Q: The target is a pentatricopeptide repeat protein from rosids, possibly just one domain of it, with this sequence: MYGSCGLVHSAESVFNAVPAKGSLTWTAIIEAYGYNSLWQDAIKLFDEMISRKFTPNDFTFKVVLSICDQAGLTDDACRIFELMSKRYKVKISGEHYAIIIGLLNRSGRTTAAQRFIDMNNLSS

The starting design, a minibinder, is: SRRRRRRRRRRRARRLLRRNRERADEYYEGYEDDEDAREEKAAVMALADISRQMVELAEAADD

Computed backbone of the complex, before any changes:
């Protein structure tokens, strides 16, 4: 559609024109794509952010996990959760666990959800 | 239900975009003389506004 397509191109132009991109610039374009149902593109932008050595902050991870939750992207959510916890060592909250468990269950992977619960001692 | 889902999506998008603007204001506080910081802050705010316009346009197209 011309309207949506034109605004996507405008967002890309704004993003590309920033000479010194910080983590907030990356998070903003990821948000724009994710909340406009460009879910795979939003995840690609997140992966590009990492490949270019920009460090996602806790807000960035909240944004991308929320996109996965809305879009039902279970495999991406699990992968991003591992990056968050193991590579970037971000403090994991109950909200993060709930997103992963909910996605696994909604995708029919109830055995994997139970293993995730057990491995993370969430059934205390 | 379609109308309710659209209102919920729009409300959520506005909250998150406002949050992003607030974070940009806080992050660049004290960097007003840095041209690169001013350009990035302006870009973050423009991206937030474009995202809001995309939500509004998508809703109009659904009608």
């Amino acid at each position: 559609m011309y309207g949506s397509c034109g605004l996507v191109h405008s967002a890309e132009s704004v993003f590309n024109a920033v000479p010194a991109k910080g983590s907030l610039t990356w998070t903003a374009i990821i948000e724009a794509y994710g909340y406009n149902s460009l879910w795979q593109d939003a995840i690609k932008l997140f992966d590009e952010m990492i490949s270019r050595k920009f460090t996602p902050n806790d807000f960035t991870f909240k944004v991308v996990l929320s996109i996965c939750d809305q879009a039902g992207l279970t495999d991406d959510a699990c992968r991003i959760f591992e990056l968050m916890s193991k590579r970037y060592k971000v403090k994991i909250s109950g909200e993060h666990y709930a997103i992963i468990i909910g996605l696994l269950n909604r995708s029919g992977r109830t055995t994997a959800a139970q293993r995730f619960i057990d491995m993370n001692n969430l059934s205390s | 239900s379609r109308r309710r889902r659209r209102r919920r999506r729009r409300r959520r998008a506005r909250r998150l975009l406002r949050r992003n603007r607030e974070r940009a204001d806080e992050y660049y506080e004290g960097y007003e003389d840095d041209e690169d910081a001013r350009e990035e802050k302006a870009a973050v705010m423009a991206l937030a506004d474009i995202s809001r316009q995309m939500v509004e346009l998508a809703e109009a197209a659904d009608d």

A: Every structure and outcome here comes from computational prediction, and none has been confirmed by experiment.

Q: The first step makes two mutations in the binder's second helix. D36N replaces an aspartate lying against target Ala20, and L47P replaces a leucine nestled among target Ala11, Val14, Ala28 and Ile29. Is the variant predicted to retain less affinity than the starting design, our reference?

A: Yes, less, and it cannot be placed on the target with confidence. Proline is the likelier culprit, since it disrupts helices and would remove a large nonpolar side chain, but the two effects are not separated.

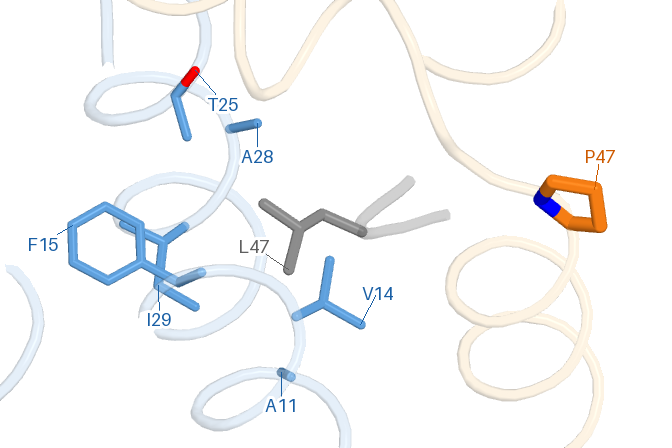
L47P, laid onto the reference pose near target Ala11, Val14, Ala28 and Ile29, with the old side chain gray, the new one orange and target residues blue. Only one of the repeated predictions is pictured each time, with dashes for its possible hydrogen bonds; the text counts only contacts that most of the models share.

Q: Binder Glu40 rests against target Val18, Lys21 and Thr25, hydrogen-bonding to Thr25 and the backbone of Gly22. Would swapping the reference for E40H improve predicted binding?

A: No, it is a setback, with no reliable bound structure. Histidine probably cannot reproduce the reach and hydrogen bonding of the carboxylate where this target loop meets a helix.

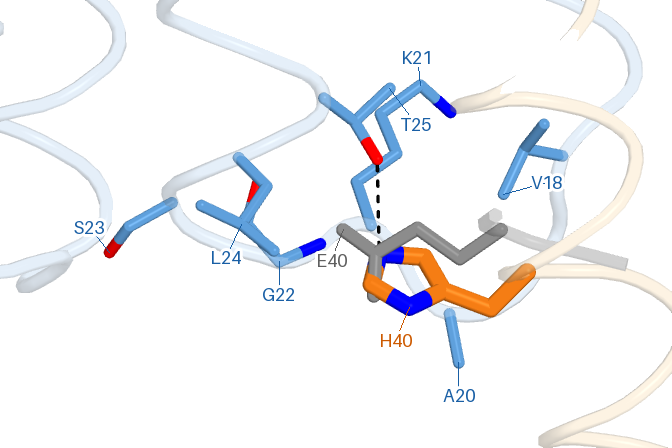
E40H beside target Val18, Lys21, Gly22 and Thr25.

Q: L47A shortens the binder leucine that sits among target Ala11, Val14, Ala28 and Ile29. Is it expected to enhance or reduce affinity?

A: To reduce it, and the binding mode becomes uncertain. Alanine suits a helix well, so the likely problem is that a methyl group leaves this hydrophobic pocket underfilled.

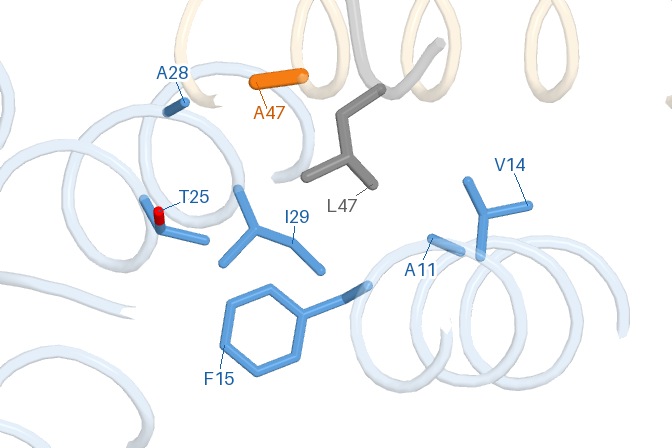
L47A facing target Ala11, Val14, Ala28 and Ile29.

Q: Now E40V joins L47A, changing both the binder's hydrogen-bond partner for target Gly22 and Thr25 and its pocket leucine. Does this variant retain less computed affinity than the reference?

A: Yes, it retains less and has no dependable placement. Valine's side chain cannot hydrogen-bond, but L47A is harmful by itself, so we learn only that E40V does not rescue it.

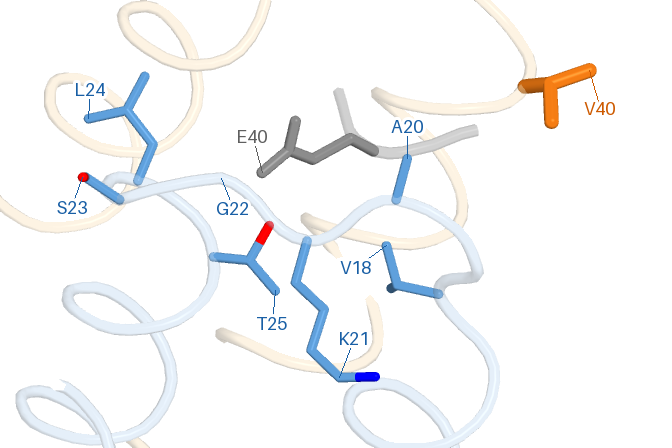
E40V, laid onto the reference pose near target Val18, Lys21, Gly22 and Thr25.

Q: L16R changes a leucine in the binder's first helix that touches target Tyr35, while E40P replaces the glutamate bonded to target Gly22 and Thr25. Would the pair improve modelled binding?

A: No, it sets binding back and leaves the complex in doubt. Proline lacks the carboxylate and may distort the second helix, which could be explanation enough. The arginine's share is unknown.

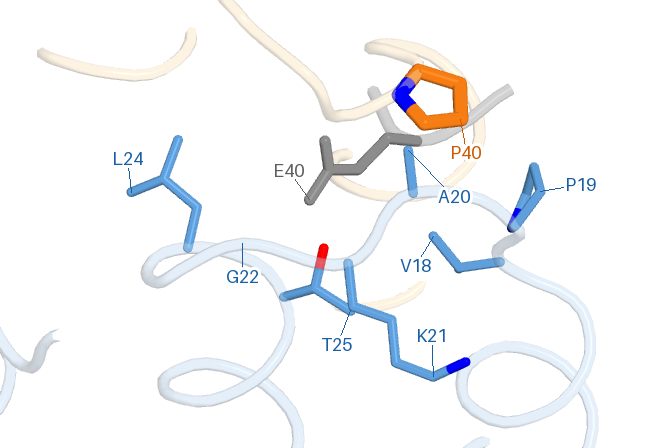
E40P near target Val18, Lys21, Gly22 and Thr25.

Q: Y28F removes the hydroxyl from a binder tyrosine that just grazes target Leu24, and L47Q changes the leucine between target Val14 and Ala28. Should we expect enhanced or reduced affinity?

A: Reduced, and no convincing pose emerges. Glutamine has roughly enough bulk, but its polar amide probably suits the nonpolar pocket poorly. Y28F cannot be judged separately.

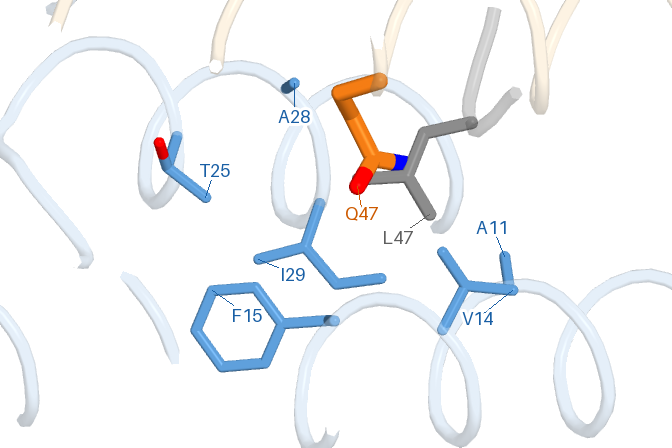
L47Q among target Ala11, Val14, Ala28 and Ile29.

Q: E40A trims the binder glutamate bonded to target Gly22 and Thr25, and V44I enlarges a valine touching target Leu24. Is the variant predicted to hold less affinity than the reference?

A: Yes, less, with its position on the target unresolved. Losing the glutamate's hydrogen bonds is a plausible cause, so this says little about isoleucine at binder position 44.

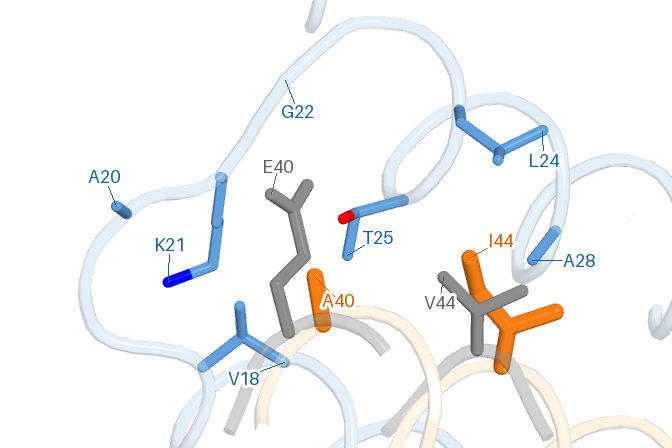
E40A and V44I near target Val18, Lys21, Gly22, Leu24 and Thr25.

Q: L16Y and E40F put aromatic rings in place of the binder leucine against target Tyr35 and the glutamate against target Lys21 and Thr25. Would that swap improve predicted binding?

A: No, it is a setback, and the docking is unreliable. Although neither mutation is isolated, every replacement of Glu40, small or large, accompanies a loss, suggesting that this site needs its polar chemistry.

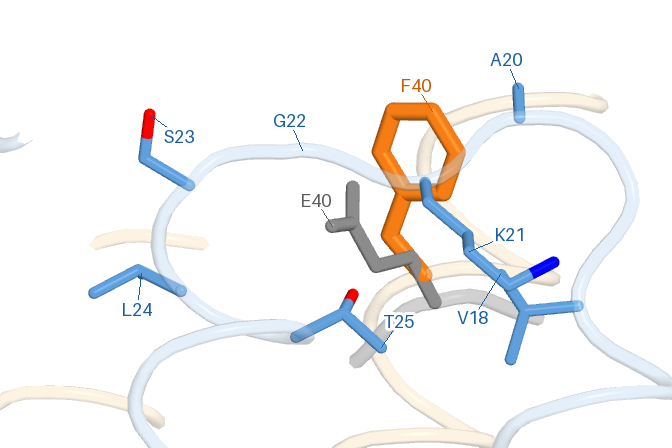
E40F, laid onto the reference pose near target Val18, Lys21, Gly22 and Thr25.

Q: Binder Ile50 lies against target Leu7, Ser10 and Ala11, and binder Met54 against target Leu7, Val8 and Asn36. Are I50E and M54T together expected to raise or lower affinity?

A: To lower it, with no trustworthy arrangement of the chains. A charge at one position and a small polar side chain at the other probably weaken the hydrophobic cover over target Leu7. Either or both could be responsible.

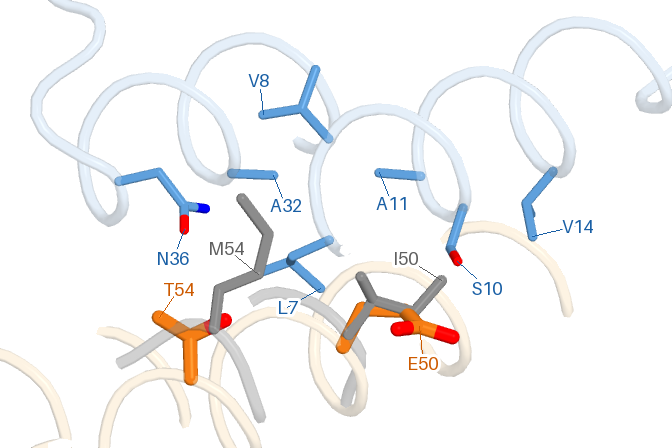
I50E and M54T near target Leu7, Val8, Ser10, Ala11 and Asn36.

Q: L57N replaces a leucine near the end of the binder's second helix, in contact with target Gly3 and Leu7. Does it retain less modelled affinity?

A: No, about the same, so the reference stays. Asparagine only brushes target Ser4 and Leu7, which suggests that the leucine's contacts contribute little.

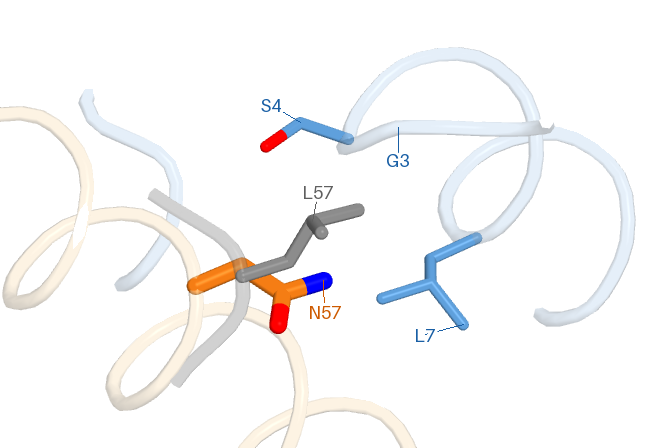
L57N beside target Gly3, Ser4 and Leu7.

Q: Binder Ala24, in the first helix, makes only glancing contact with target Leu24. Would adopting A24S improve predicted binding?

A: No, it is a setback, and the bound pose becomes doubtful. So faint a contact does not explain this. Serine might destabilize the helix or the binder's own packing, but that is conjecture.

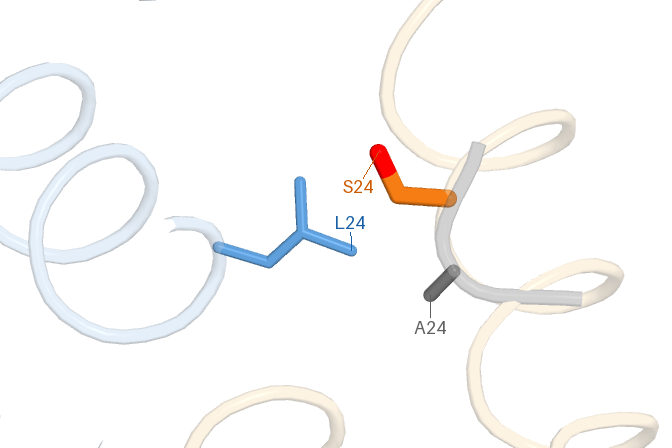
A24S, laid onto the reference pose next to target Leu24.

Q: M54I changes the binder methionine that touches target Leu7, Val8 and Asn36. Is it expected to enhance or reduce affinity?

A: To enhance it, and the variant becomes the reference. Isoleucine keeps target Leu7 and Asn36, gives up Val8, and reaches Ser4, Ala32 and Tyr35. Binder Ser51 also meets target Tyr35, while binder Leu57 eases off target Leu7. A stiffer, branched hydrophobic side chain seems to fit well between these target helices. Threonine is branched too, but smaller and polar, and it came paired with I50E.

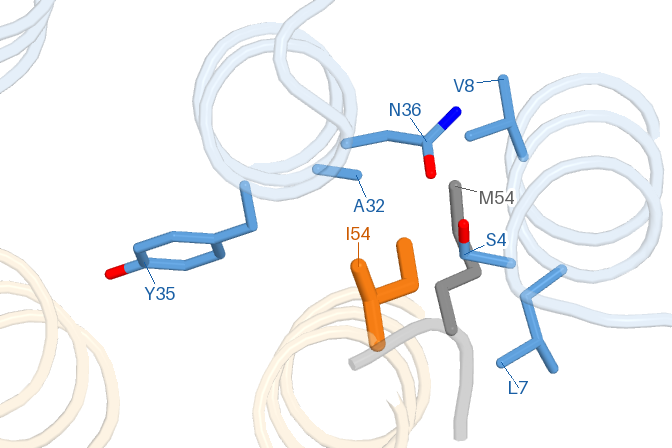
M54I among target Ser4, Leu7, Val8, Ala32, Tyr35 and Asn36.

Q: Binder Ala46 touches target Val14. Is A46E predicted to retain less affinity than the new reference?

A: No, it holds more and is carried forward. Glutamate touches the same valine and finds no new partner, so the contacts do not explain the gain. Its methylene groups may cover the valine while the charge faces solvent.

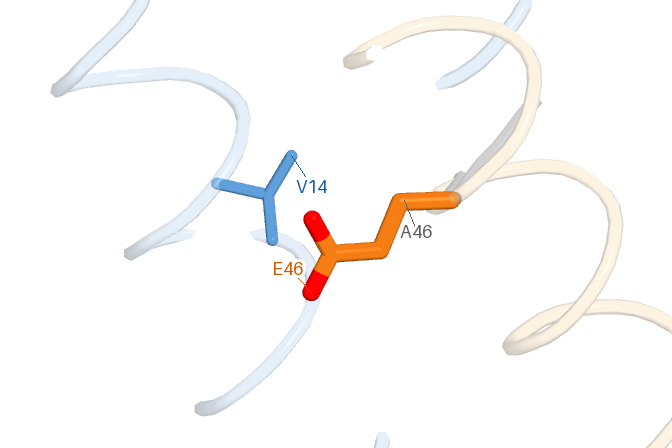
A46E beside target Val14.

Q: N20T changes a first-helix binder asparagine that hydrogen-bonds to target Glu31, and S51A changes the serine now against target Tyr35. Would this variant improve on the reference's computed binding?

A: Yes, and both mutations are kept. Binder Thr20 preserves the bond to target Glu31 and adds contact with Phe59, while binder Ala51 settles against target Ala32. Elsewhere, binder Arg9 meets target Gln70, Arg12 forms a salt bridge with target Asp69, and Ala13 meets target Tyr35. Binder Leu16 and Ile54 leave that tyrosine, and binder Arg19 loses its salt bridge to target Glu31. Threonine plausibly suits a mixed polar and aromatic site, and alanine a snug nonpolar one, but neither earns the credit alone.

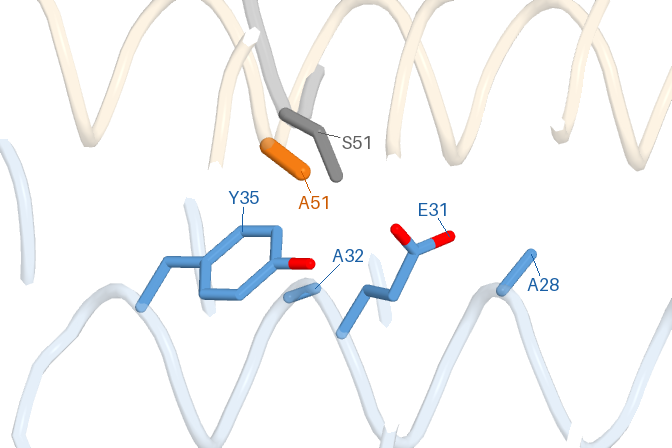
S51A near target Ala28, Glu31, Ala32 and Tyr35.

Q: R9N replaces the binder arginine now lying against target Gln70. Is the expected effect on affinity enhancing or reducing?

A: Enhancing, so this becomes the reference. Asparagine still touches target Gln70, and binder Arg12 now leans on target Asp69 and hydrogen-bonds to the backbone of Ser66. Removing a charge from this arginine-rich helix may help Arg12 settle, although binder Arg5 also ends up near the like charge of target Arg106.

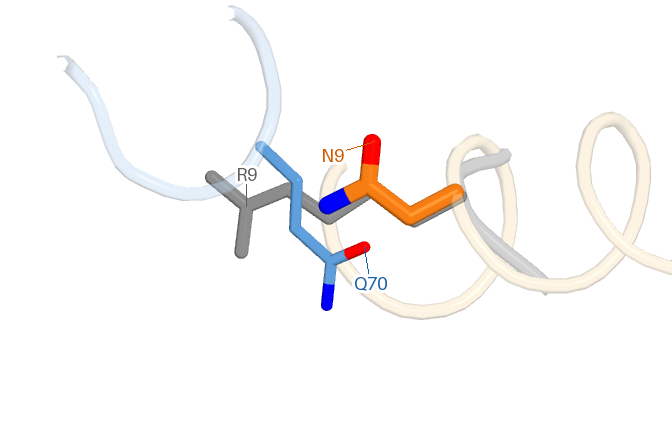
R9N beside target Gln70.

Q: In this reference, binder Leu57 only skims target Gly3, Ser4 and Leu7. Does L57R retain less predicted affinity?

A: No, it retains about the same and is not kept. Arginine lies more firmly against target Gly3 and Leu7, but binder Arg12 loses its hydrogen bond to the backbone of target Ser66. With asparagine also neutral here, this edge position appears tolerant.

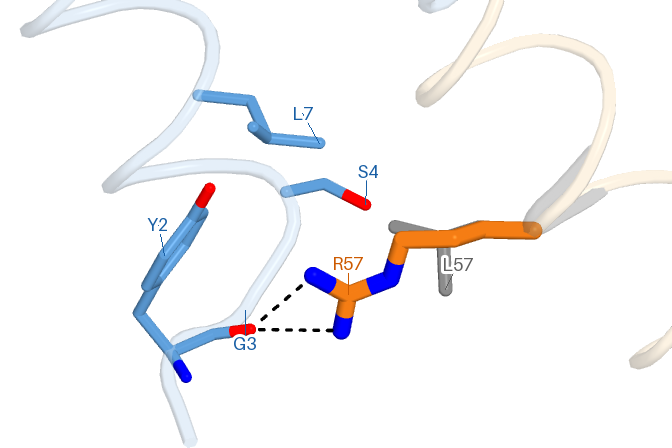
L57R near target Gly3, Ser4 and Leu7.

Q: Binder Leu16 now rests on target Phe59. Would exchanging the reference for L16S improve modelled binding?

A: No, it is a setback, and leucine stays. Serine hydrogen-bonds to target Glu31 and Tyr35, binder Tyr27 gains contact with target Leu24, and binder Leu57 with target Gly3. However, the contact between position 16 and Phe59 is gone, and binder Arg12 loses its packing against target Ser66 and Asp69 and its backbone hydrogen bond. The new polar bonds apparently cannot repay those losses.

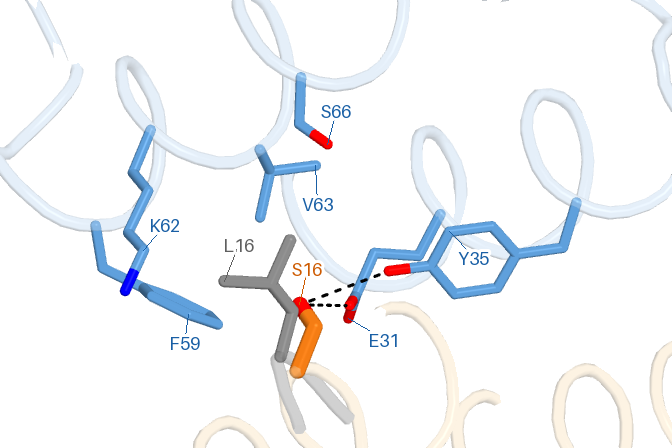
L16S near target Glu31, Tyr35, Phe59 and Ser66.

Q: Binder Arg23 touches target Leu24 and Phe59 and forms a salt bridge with Asp58, while binder Val44 touches target Leu24 and Thr25. Are R23L and V44I together expected to enhance or reduce affinity?

A: To enhance it, and both are kept. Each new side chain retains those packing partners, though the salt bridge goes. Binder Tyr27 now lies against target Leu24 and hydrogen-bonds to Asn57, and binder Asp36 leaves target Ala20. Better hydrophobic cover around target Leu24 is a reasonable explanation, but the credit cannot be divided. V44I's presence here also suggests that E40A drove their earlier joint loss.

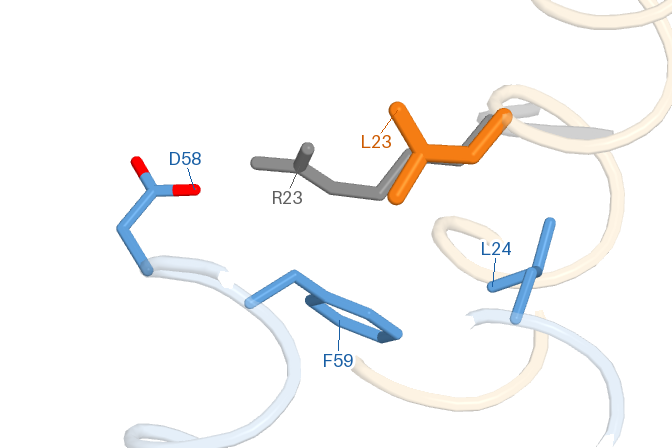
R23L near target Leu24, Asp58 and Phe59.

Q: Which design comes out best overall?

A: The one carrying R9N, N20T, R23L, V44I, A46E, S51A and M54I. It is predicted to bind far better than the starting design, with a confidently modelled interface. Its sequence is: SRRRRRRRNRRRARRLLRRTRELADEYYEGYEDDEDAREEKAAIMELADIARQIVELAEAADD

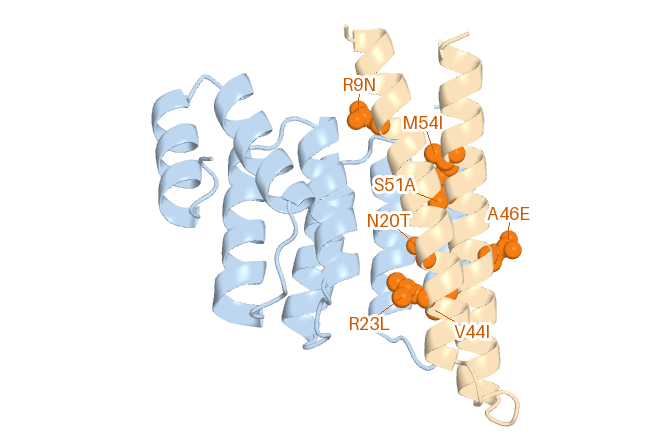
The whole final complex, with the target pale blue, the binder pale orange and the side chains that differ from the start as orange spheres.

Q: What does this target want from a binder?

A: On the binder's second helix, the predictions favor glutamate at 40, hydrogen-bonding to target Gly22 and Thr25, and leucine at 47, filling the pocket by target Ala11, Val14 and Ala28. They favor isoleucine at 54, which joins Ile50 over target Leu7, and glutamate over alanine at 46. Isoleucine at 44 and alanine at 51 also fit, though each is supported only as part of a pair.

On the first helix, they favor leucine at 16 against target Phe59 and asparagine over arginine at 9. The best design also places binder Thr20 between target Glu31 and Phe59, binder Leu23 against target Leu24 and Phe59, and binder Arg12 and Arg15 in salt bridges with target Asp69 and Glu95. Binder position 57 seems free to vary.

The predictions argue against replacing Glu40, shrinking Leu47 or making it polar, putting proline in the second helix, making positions 50 and 54 polar together, and using serine at 16 or 24. Extra hydrogen bonds do not appear to be worth the loss of good hydrophobic packing.